Side-chain swaps in a minibinder against a Vibrio transmembrane protein

The target was a transmembrane protein from Vibrio, or possibly one domain of it.

Target sequence: MNTKLFRVFGAMGLVLMLSSQLAYAAFSPEQVKAVYLYRIVSFIHWQNEDRMSSINICVPDSDEIRSIMSEIAEGKTVRNKPIHITSQGCDVVFISQRTNLTMLKTMPKNTVTVSDVLRFTDYGGAVELVTKAGKIKPKVNLGNVGSYRISSNFLRVSDVEGELK

Starting minibinder: NKEEFIKEEEKKFKKVVKKEIKKLKKESDEEEAEEIEKQALEFWDMFKKPSKTPEEAKQLYKELAYIFFGLDDDQ

Here is the predicted structure of the unmutated complex.
Amino acid sequence: MNTKLFRVFGAMGLVLMLSSQLAYAAFSPEQVKAVYLYRIVSFIHWQNEDRMSSINICVPDSDEIRSIMSEIAEGKTVRNKPIHITSQGCDVVFISQRTNLTMLKTMPKNTVTVSDVLRFTDYGGAVELVTKAGKIKPKVNLGNVGSYRISSNFLRVSDVEGELK
Amino acid sequence: NKEEFIKEEEKKFKKVVKKEIKKLKKESDEEEAEEIEKQALEFWDMFKKPSKTPEEAKQLYKELAYIFFGLDDDQ
């Protein structure tokens, strides 16, 4: 008889605990990925950089990330070169769909590959944006870096694996 | 009010940026460190405007400090 009252109080306690799980994030996951993608560009030094008229960022398979990149990066310059969000002549490519990883097989050596696809750096990608415990952190496989250099200032905030070839 | 706590959090953010940039200038290229400083402050200015509560401003601080400097302080 008296045990029914304890069961009622227990149920109300669970409801209060569920309401405390609401967390404020300043950015959506897609916004964080776009900020990292923009940040990466400043830390890439291409071997052919002196012949480049612009830094072309391609996002072939995510309308949302492409839209955010257009908002935050359009009109900006890096080392006196304008950033263009485009579909051709890619200096940086962001791949968001696993089915598009086949693009890595024919990727030019001077194109920086970036992705949020799980195990991207195991499949030949250079930079993976890894989500762990609600945080996004870059992972770099130095063995997959092509005809460009990644500054130590970006590697400092990344998990780094592999060896430069 | 909103503007007061945003200004306080902005002061904290600018302090941590200054501290971390000093470290980077000792360890690496000064021009690149100054570029990181500019980017961090630009994103703070861009995203502080949507912040409407003290909790949102503190979360913006935490997220930018993490993205730019790898600072993971949950406290």
């Amino acid at each position: 008889m008296n045990t029914k009252l304890f069961r009622v109080f227990g149920a109300m306690g669970l409801v209060l605990m569920l309401s405390s799980q609401l967390a404020y994030a300043a950015f959506s996951p897609e916004q964080v990925k776009a900020v990292y993608l923009y940040r990466i560009v400043s830390f890439i030094h291409w071997q052919n950089e002196d012949r480049m008229s612009s830094i072309n960022i391609c996002v072939p398979d995510s309308d949302e990330i492409r839209s955010i990149m257009s908002e935050i990066a359009e009109g900006k310059t890096v080392r006196n070169k304008p950033i263009h969000i485009t579909s051709q002549g890619c200096d940086v490519v962001f791949i968001s769909q696993r089915t598009n990883l086949t693009m890595l097989k024919t990727m030019p050596k001077n194109t920086v590959t970036v992705s949020d696809v799980l195990r991207f750096t195991d499949y030949g990608g250079a930079v993976e944006l890894v989500t762990k415990a609600g945080k996004i952190k870059p992972k770099v496989n130095l063995g997959n870096v092509g005809s460009y250099r990644i500054s130590s200032n970006f590697l400092r905030v990344s998990d780094v694996e592999g060896e430069l070839k | 009010n909103k503007e007061e706590f945003i200004k306080e959090e902005e002061k904290k953010f600018k302090k941590v940026v200054k501290k971390e940039i000093k470290k980077l200038k000792k360890e690496s290229d000064e021009e690149e460190a100054e570029e990181i400083e500019k980017q961090a402050l630009e994103f703070w200015d861009m995203f502080k405007k949507p912040s409407k509560t003290p909790e949102e401003a503190k979360q913006l601080y935490k997220e930018l400090a993490y993205i730019f400097f790898g600072l993971d302080d949950d406290q």

All structures and binding outcomes described here are computed predictions, with no experimental measurements behind them.

The first round made the swap D74T in the binder's tail, where Asp74 formed a salt bridge with the target's Lys135. Predicted binding was essentially unchanged, and the starting design remained the running best. Threonine found no lasting contact, which suggested that this salt bridge was dispensable.

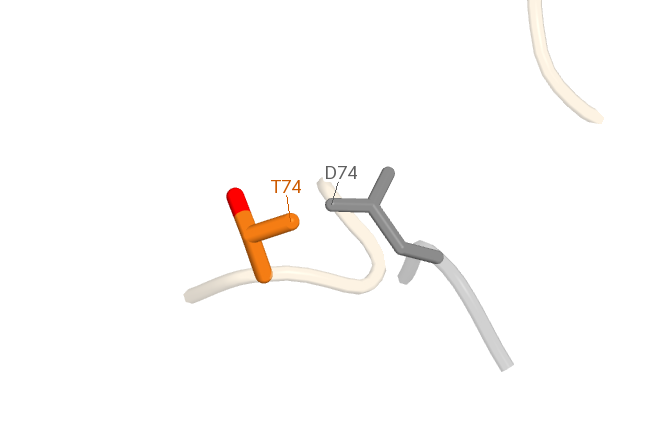
D74T, with the old binder laid onto the new pose, the old side chain gray and the new one orange; no target residue, otherwise blue, is near enough to draw. Only one of the repeated predictions is pictured each time, with dashes for its possible hydrogen bonds; the text counts only contacts that most of the models share.

The second round combined S28F/F68L. The binder's loop residue Ser28 hydrogen-bonded to the target's Asn153, while Phe68, in the third helix, lay against the target's Arg39 and bonded to it through the backbone. The pair made no appreciable predicted difference and was dropped. Phe28 traded the hydrogen bond for contact with the target's Ser152, Asn153 and Arg156, and Leu68 kept only the backbone bond, so gains and losses may have cancelled.

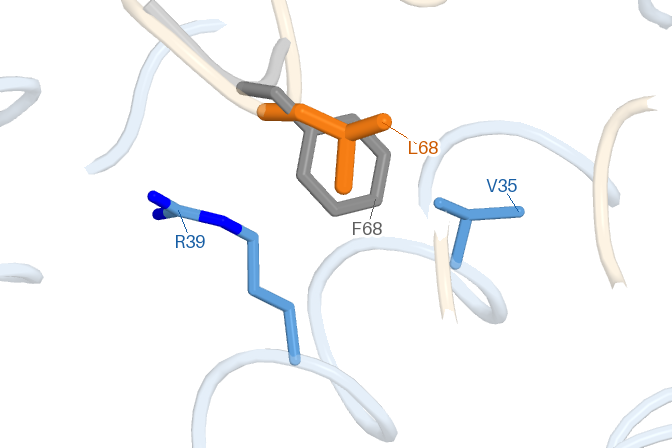
F68L beside the target's Val35 and Arg39.

Next came E27Y/I67W. Glu27, in the binder's first helix, formed a salt bridge with the target's Arg156, and Ile67, in the third, sat against the target's Phe27, Val35 and Tyr36. The result was a poorer predicted binder. Tyr27 had no steady partner. Trp67 additionally reached the target's Val32 and Arg39, but the binder's Glu63 lost a hydrogen bond nearby. The bulky ring may have crowded the site, although either swap could have been responsible.

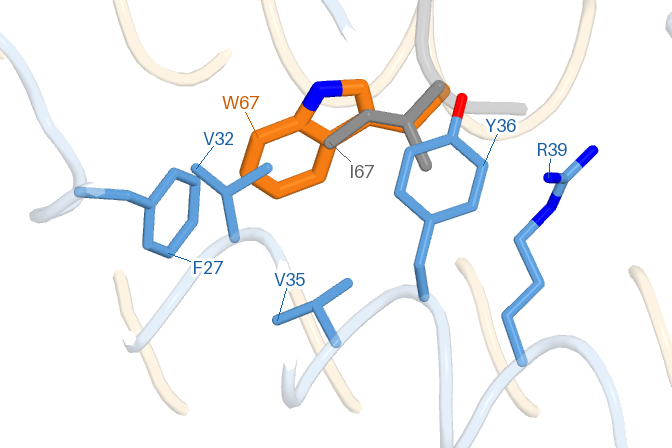
I67W among the target's Phe27, Val32, Val35, Tyr36 and Arg39.

The fourth round, E42D/I67P, changed the same isoleucine along with the binder's Glu42, which only grazed the target's Tyr38 and Lys76. A predicted loss followed. Asp42 met the target's Lys76, but the pose shifted, and Pro67 retained only Tyr36 of its hydrophobic partners while gaining a backbone bond to Arg39. Proline disrupts helices, making it the likelier cause.

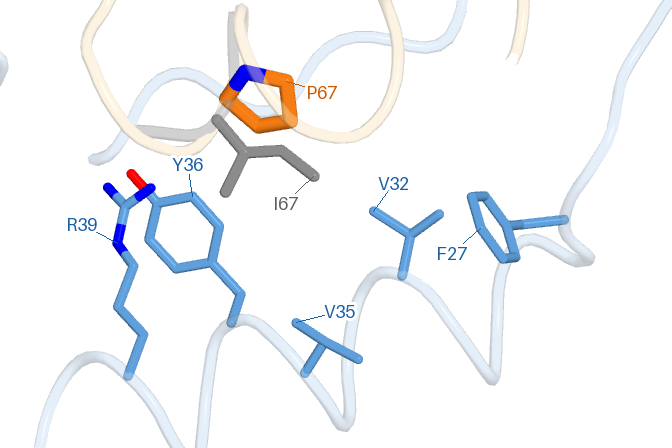
I67P with the target's Phe27, Val32, Val35, Tyr36 and Arg39.

L64E/D74R altered the binder's Leu64, which rested on the target's Phe27, and Asp74, the partner of the target's Lys135. The predicted loss was large, and the starting design stayed in place. The variant could not be positioned reliably on the target. Putting a charge at a hydrophobic contact and facing a lysine with arginine were both plausible causes.

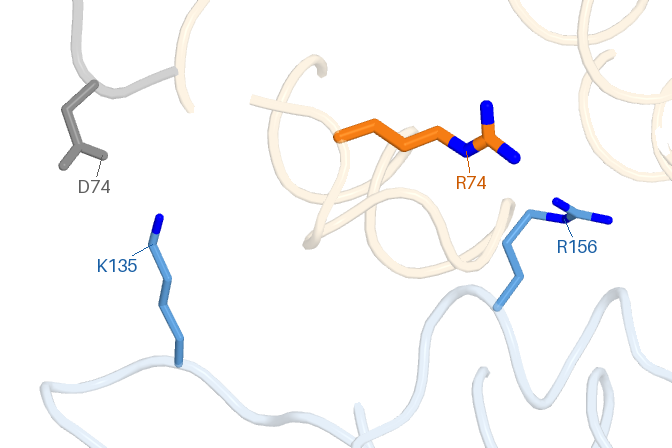
D74R near the target's Lys135 and Arg156, with the variant laid onto the earlier design's pose.

In the sixth round, Y66Q replaced a tyrosine in the binder's third helix that leaned on the target's Lys135. Predicted binding held level, and the swap was not kept. Glutamine merely brushed the target's Tyr36, Ile136 and Lys137, implying that the ring had contributed little.

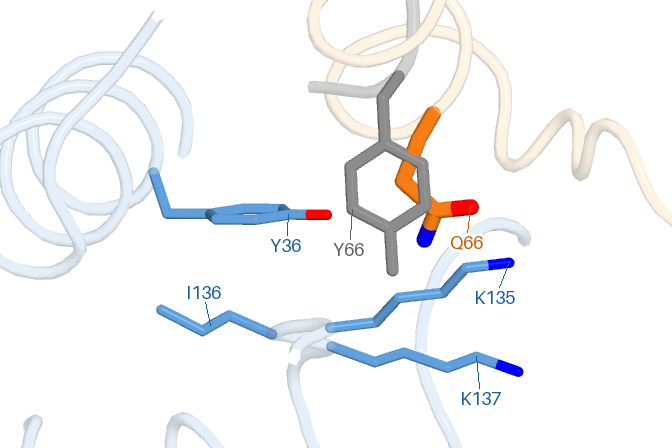
Y66Q beside the target's Tyr36, Lys135, Ile136 and Lys137.

F69L concerned the binder's Phe69, which had only marginal contact with the target's Val157. The variant tied with the running best in the prediction and was set aside. Leucine made no persistent contact, consistent with a position on the fringe of the interface.

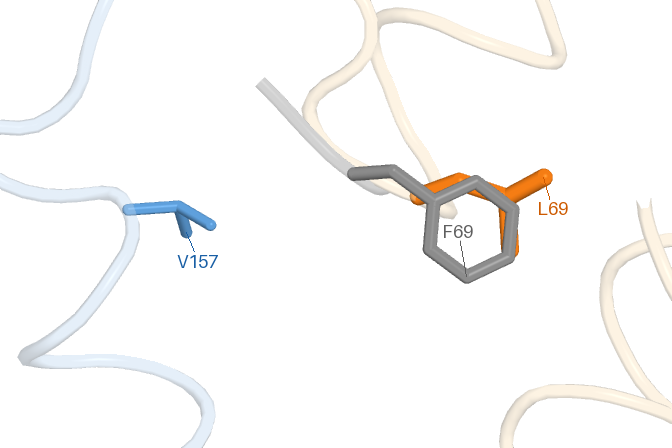
F69L near the target's Val157.

The eighth round tried L60M, where the binder's third helix covered the target's Ala26 and Phe27. This gave a predicted gain and became the running best. Methionine touched the same two residues, while the binder's Glu56 and Asp74 lost their contacts with the target. The contacts did not explain the gain, though a flexible, unbranched chain may have fitted the aromatic ring more closely.

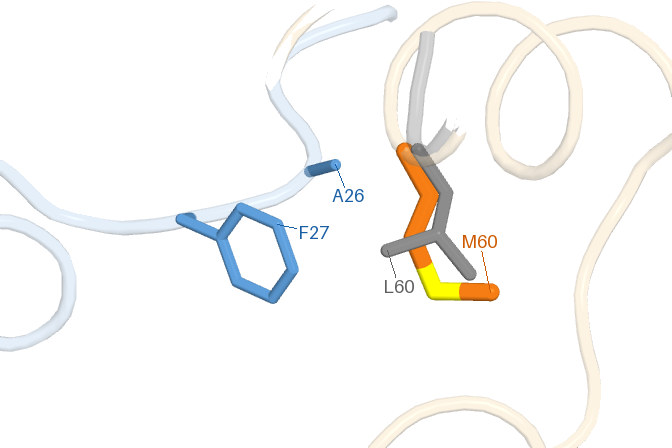
L60M against the target's Ala26 and Phe27.

On this new background, Q59E changed a binder glutamine lying along the target's Tyr24, Ala25 and Ala26. Neither a gain nor a loss was predicted, so glutamine stayed. Glutamate still reached the first two residues, its similar shape apparently serving as well.

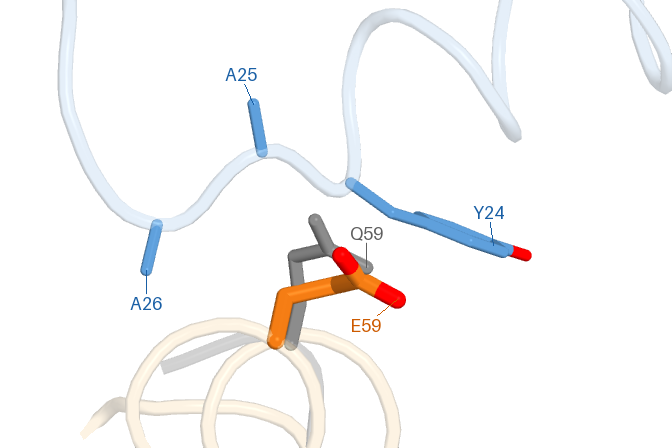
Q59E alongside the target's Tyr24, Ala25 and Ala26.

D72E lengthened the binder's Asp72, a tail residue salt-bridged to the target's Lys135. The predicted outcome was neutral, and the swap was left behind. Glutamate scarcely reached the lysine, so this bridge, too, seemed to matter little.

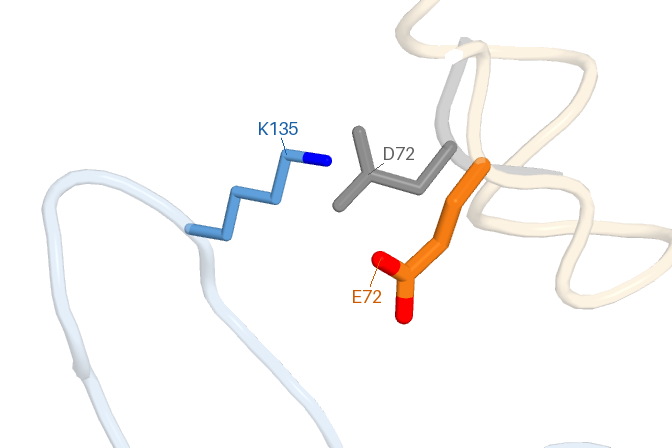
D72E near the target's Lys135.

The eleventh round paired Y66E/I67M. In the running best, Tyr66 touched the target's Lys135, and Ile67 contacted the target's Val32, Val35 and Tyr36. The variant was a much poorer predicted binder. Yet Glu66 formed a salt bridge with Lys135, and Met67 added the target's Phe27 and a backbone bond to Arg39. Elsewhere, the binder's Asp72 lost its bridge and Leu24 left the target's Arg156. These changes did not readily explain so large a loss, although isoleucine's compact, branched shape may have mattered.

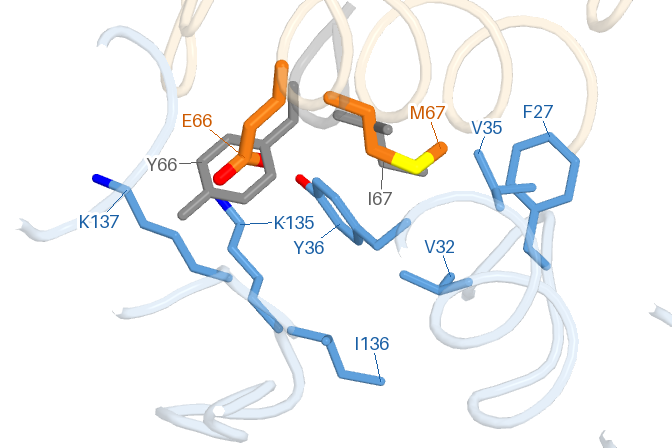
Y66E/I67M with the target's Phe27, Val32, Val35, Tyr36, Lys135, Ile136 and Lys137.

I36R was made in the binder's second helix, where Ile36 nestled against the target's Phe43 and Asn153. Again there was a large predicted loss. Arginine still touched Phe43 but brought its positive charge close to the target's Arg39, and the hydrogen bond from the binder's Gln39 to the target's Ser42 disappeared. Repulsion at a formerly hydrophobic contact was the likely reason.

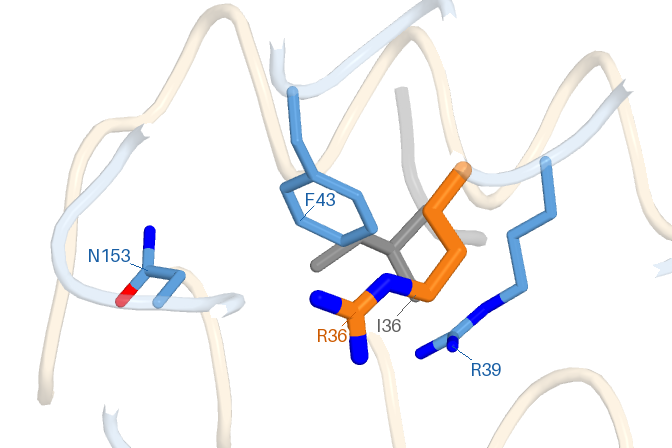
I36R among the target's Arg39, Phe43 and Asn153.

The thirteenth round returned to the binder's Leu64, beside the target's Phe27, with L64F. Predicted binding stayed about the same, and leucine was retained. Phenylalanine kept the contact, suggesting that either hydrophobic side chain would do here.

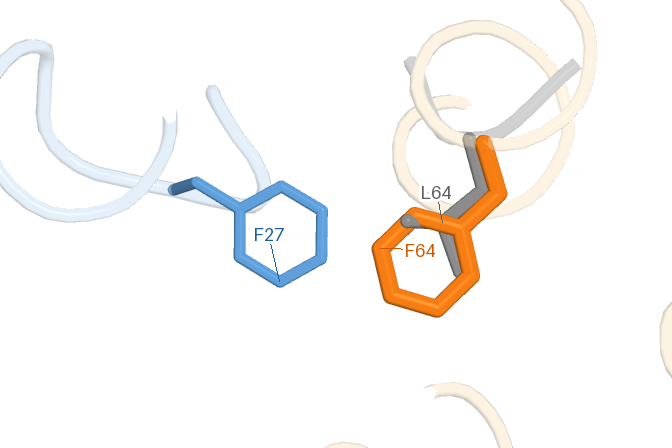
L64F against the target's Phe27.

F47L made the opposite exchange in the binder's second helix, where Phe47 also met the target's Phe27. It produced a predicted loss. Leucine still reached the ring, but the binder's Met60 no longer did, so the larger aromatic side chain had probably helped hold this cluster together.

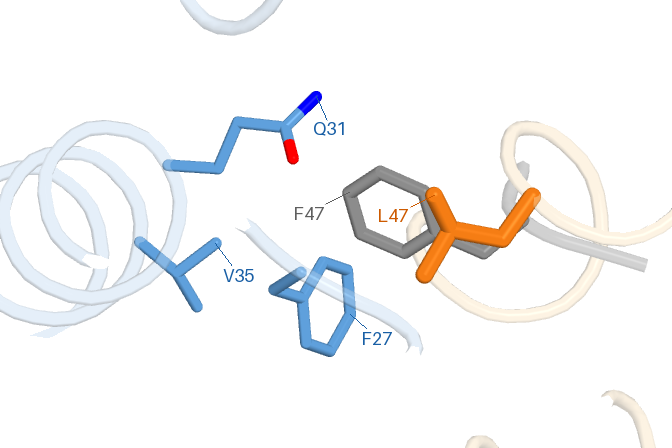
F47L with the target's Phe27, Gln31 and Val35.

With E55D, a glutamate in the binder's third helix that touched the target's Tyr24 was shortened. The prediction hardly moved, and the running best stood. Aspartate preserved the contact, so length seemed unimportant here.

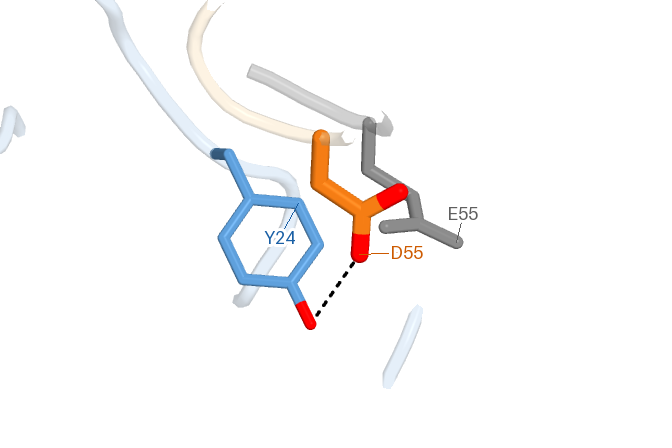
E55D beside the target's Tyr24.

The sixteenth round introduced P50Q in the binder's second helix, where Pro50 had no stable contact with the target. The variant was a better predicted binder and took over as the running best. Glutamine hydrogen-bonded to the target's Gln31 and to the backbone of Ala26. These bonds probably accounted for the gain, though removing a proline may also have steadied the helix.

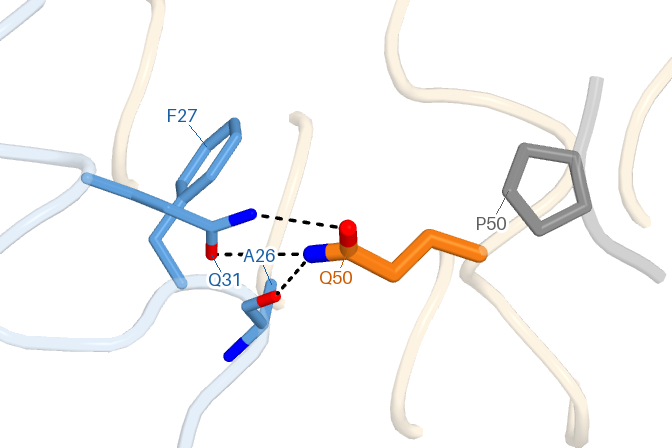
P50Q with the target's Ala26, Phe27 and Gln31.

Y66F removed the hydroxyl from the binder's Tyr66, still resting on the target's Lys135. Predicted binding was comparable, and tyrosine was kept. Phenylalanine touched both Lys135 and Lys137, while the binder's Glu63 lost its hold on the target's Ala26. As with glutamine earlier, the position appeared tolerant.

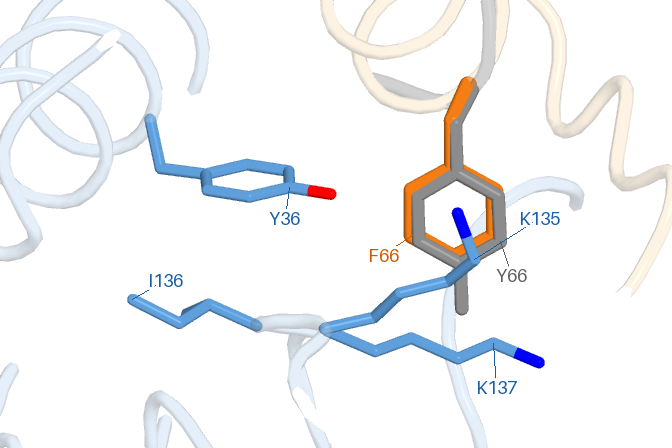
Y66F beside the target's Tyr36, Lys135, Ile136 and Lys137.

E27I/E63Q removed two negative charges from the binder. Glu27 was salt-bridged to the target's Arg156, and Glu63 lay against the target's Ala26 and Phe27, hydrogen-bonding to the backbone of both. The pair brought a predicted gain and was carried forward. Ile27 made nonpolar contact with Arg156, and Gln63 kept the contact and backbone bond with Phe27. A neutral amide may be easier to bury than a carboxylate, but neither swap was tested alone.

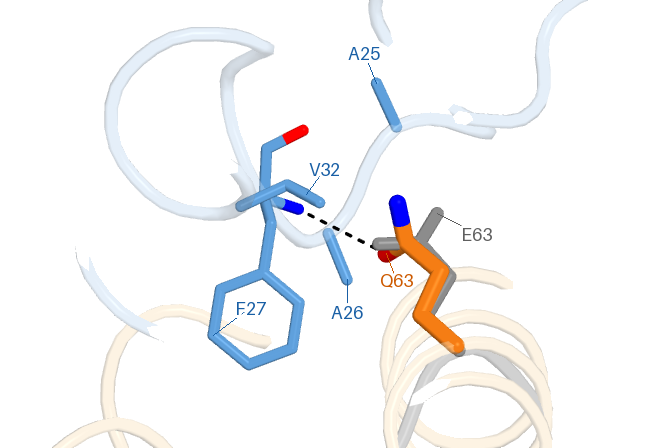
E63Q with the target's Ala25, Ala26, Phe27 and Val32.

The best design overall carried E27I/P50Q/L60M/E63Q. It was a far better predicted binder than the starting design, and its interface was modelled with confidence.

Final minibinder: NKEEFIKEEEKKFKKVVKKEIKKLKKISDEEEAEEIEKQALEFWDMFKKQSKTPEEAKQMYKQLAYIFFGLDDDQ

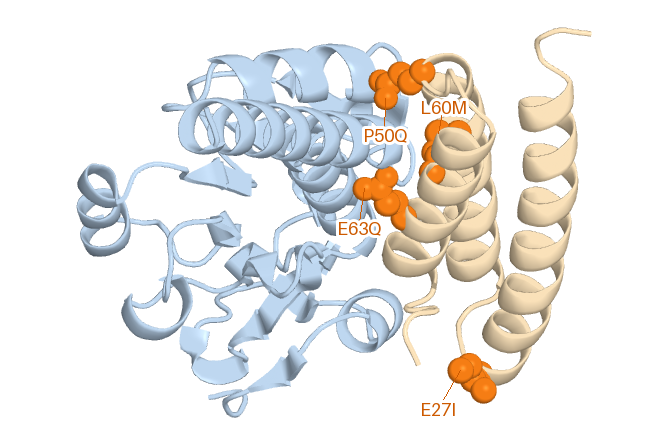
The final complex, with the target pale blue, the binder pale orange and the side chains that differ from the start as orange spheres.

Taken together, the predictions favored a hydrophobic cluster around the target's Phe27, with an aromatic residue at binder position 47, methionine over leucine at 60, and leucine or phenylalanine at 64. Beside it, they favored glutamine at 50 to bond with the target's Gln31 and Ala26 backbone, and, as a pair, glutamine at 63 with isoleucine at 27. Isoleucine was preferred at binder position 36, against the target's Phe43, and seemingly at 67, against the target's Val32, Val35 and Tyr36. Every variant altered at 67 was a poorer predicted binder, though each carried a second swap. The binder's Ser28, Glu32 and Gln39 supplied further hydrogen bonds and its Phe43 and Met46 further hydrophobic contact, but none was tested alone.

The predictions argued against a positive charge near the target's Arg39 and, less certainly, against a charge at binder position 64 or a proline at 67. Salt bridges to the target's Lys135 and Arg156 appeared expendable, and the single swaps at binder positions 55, 59, 66, 69, 72 and 74 made little predicted difference.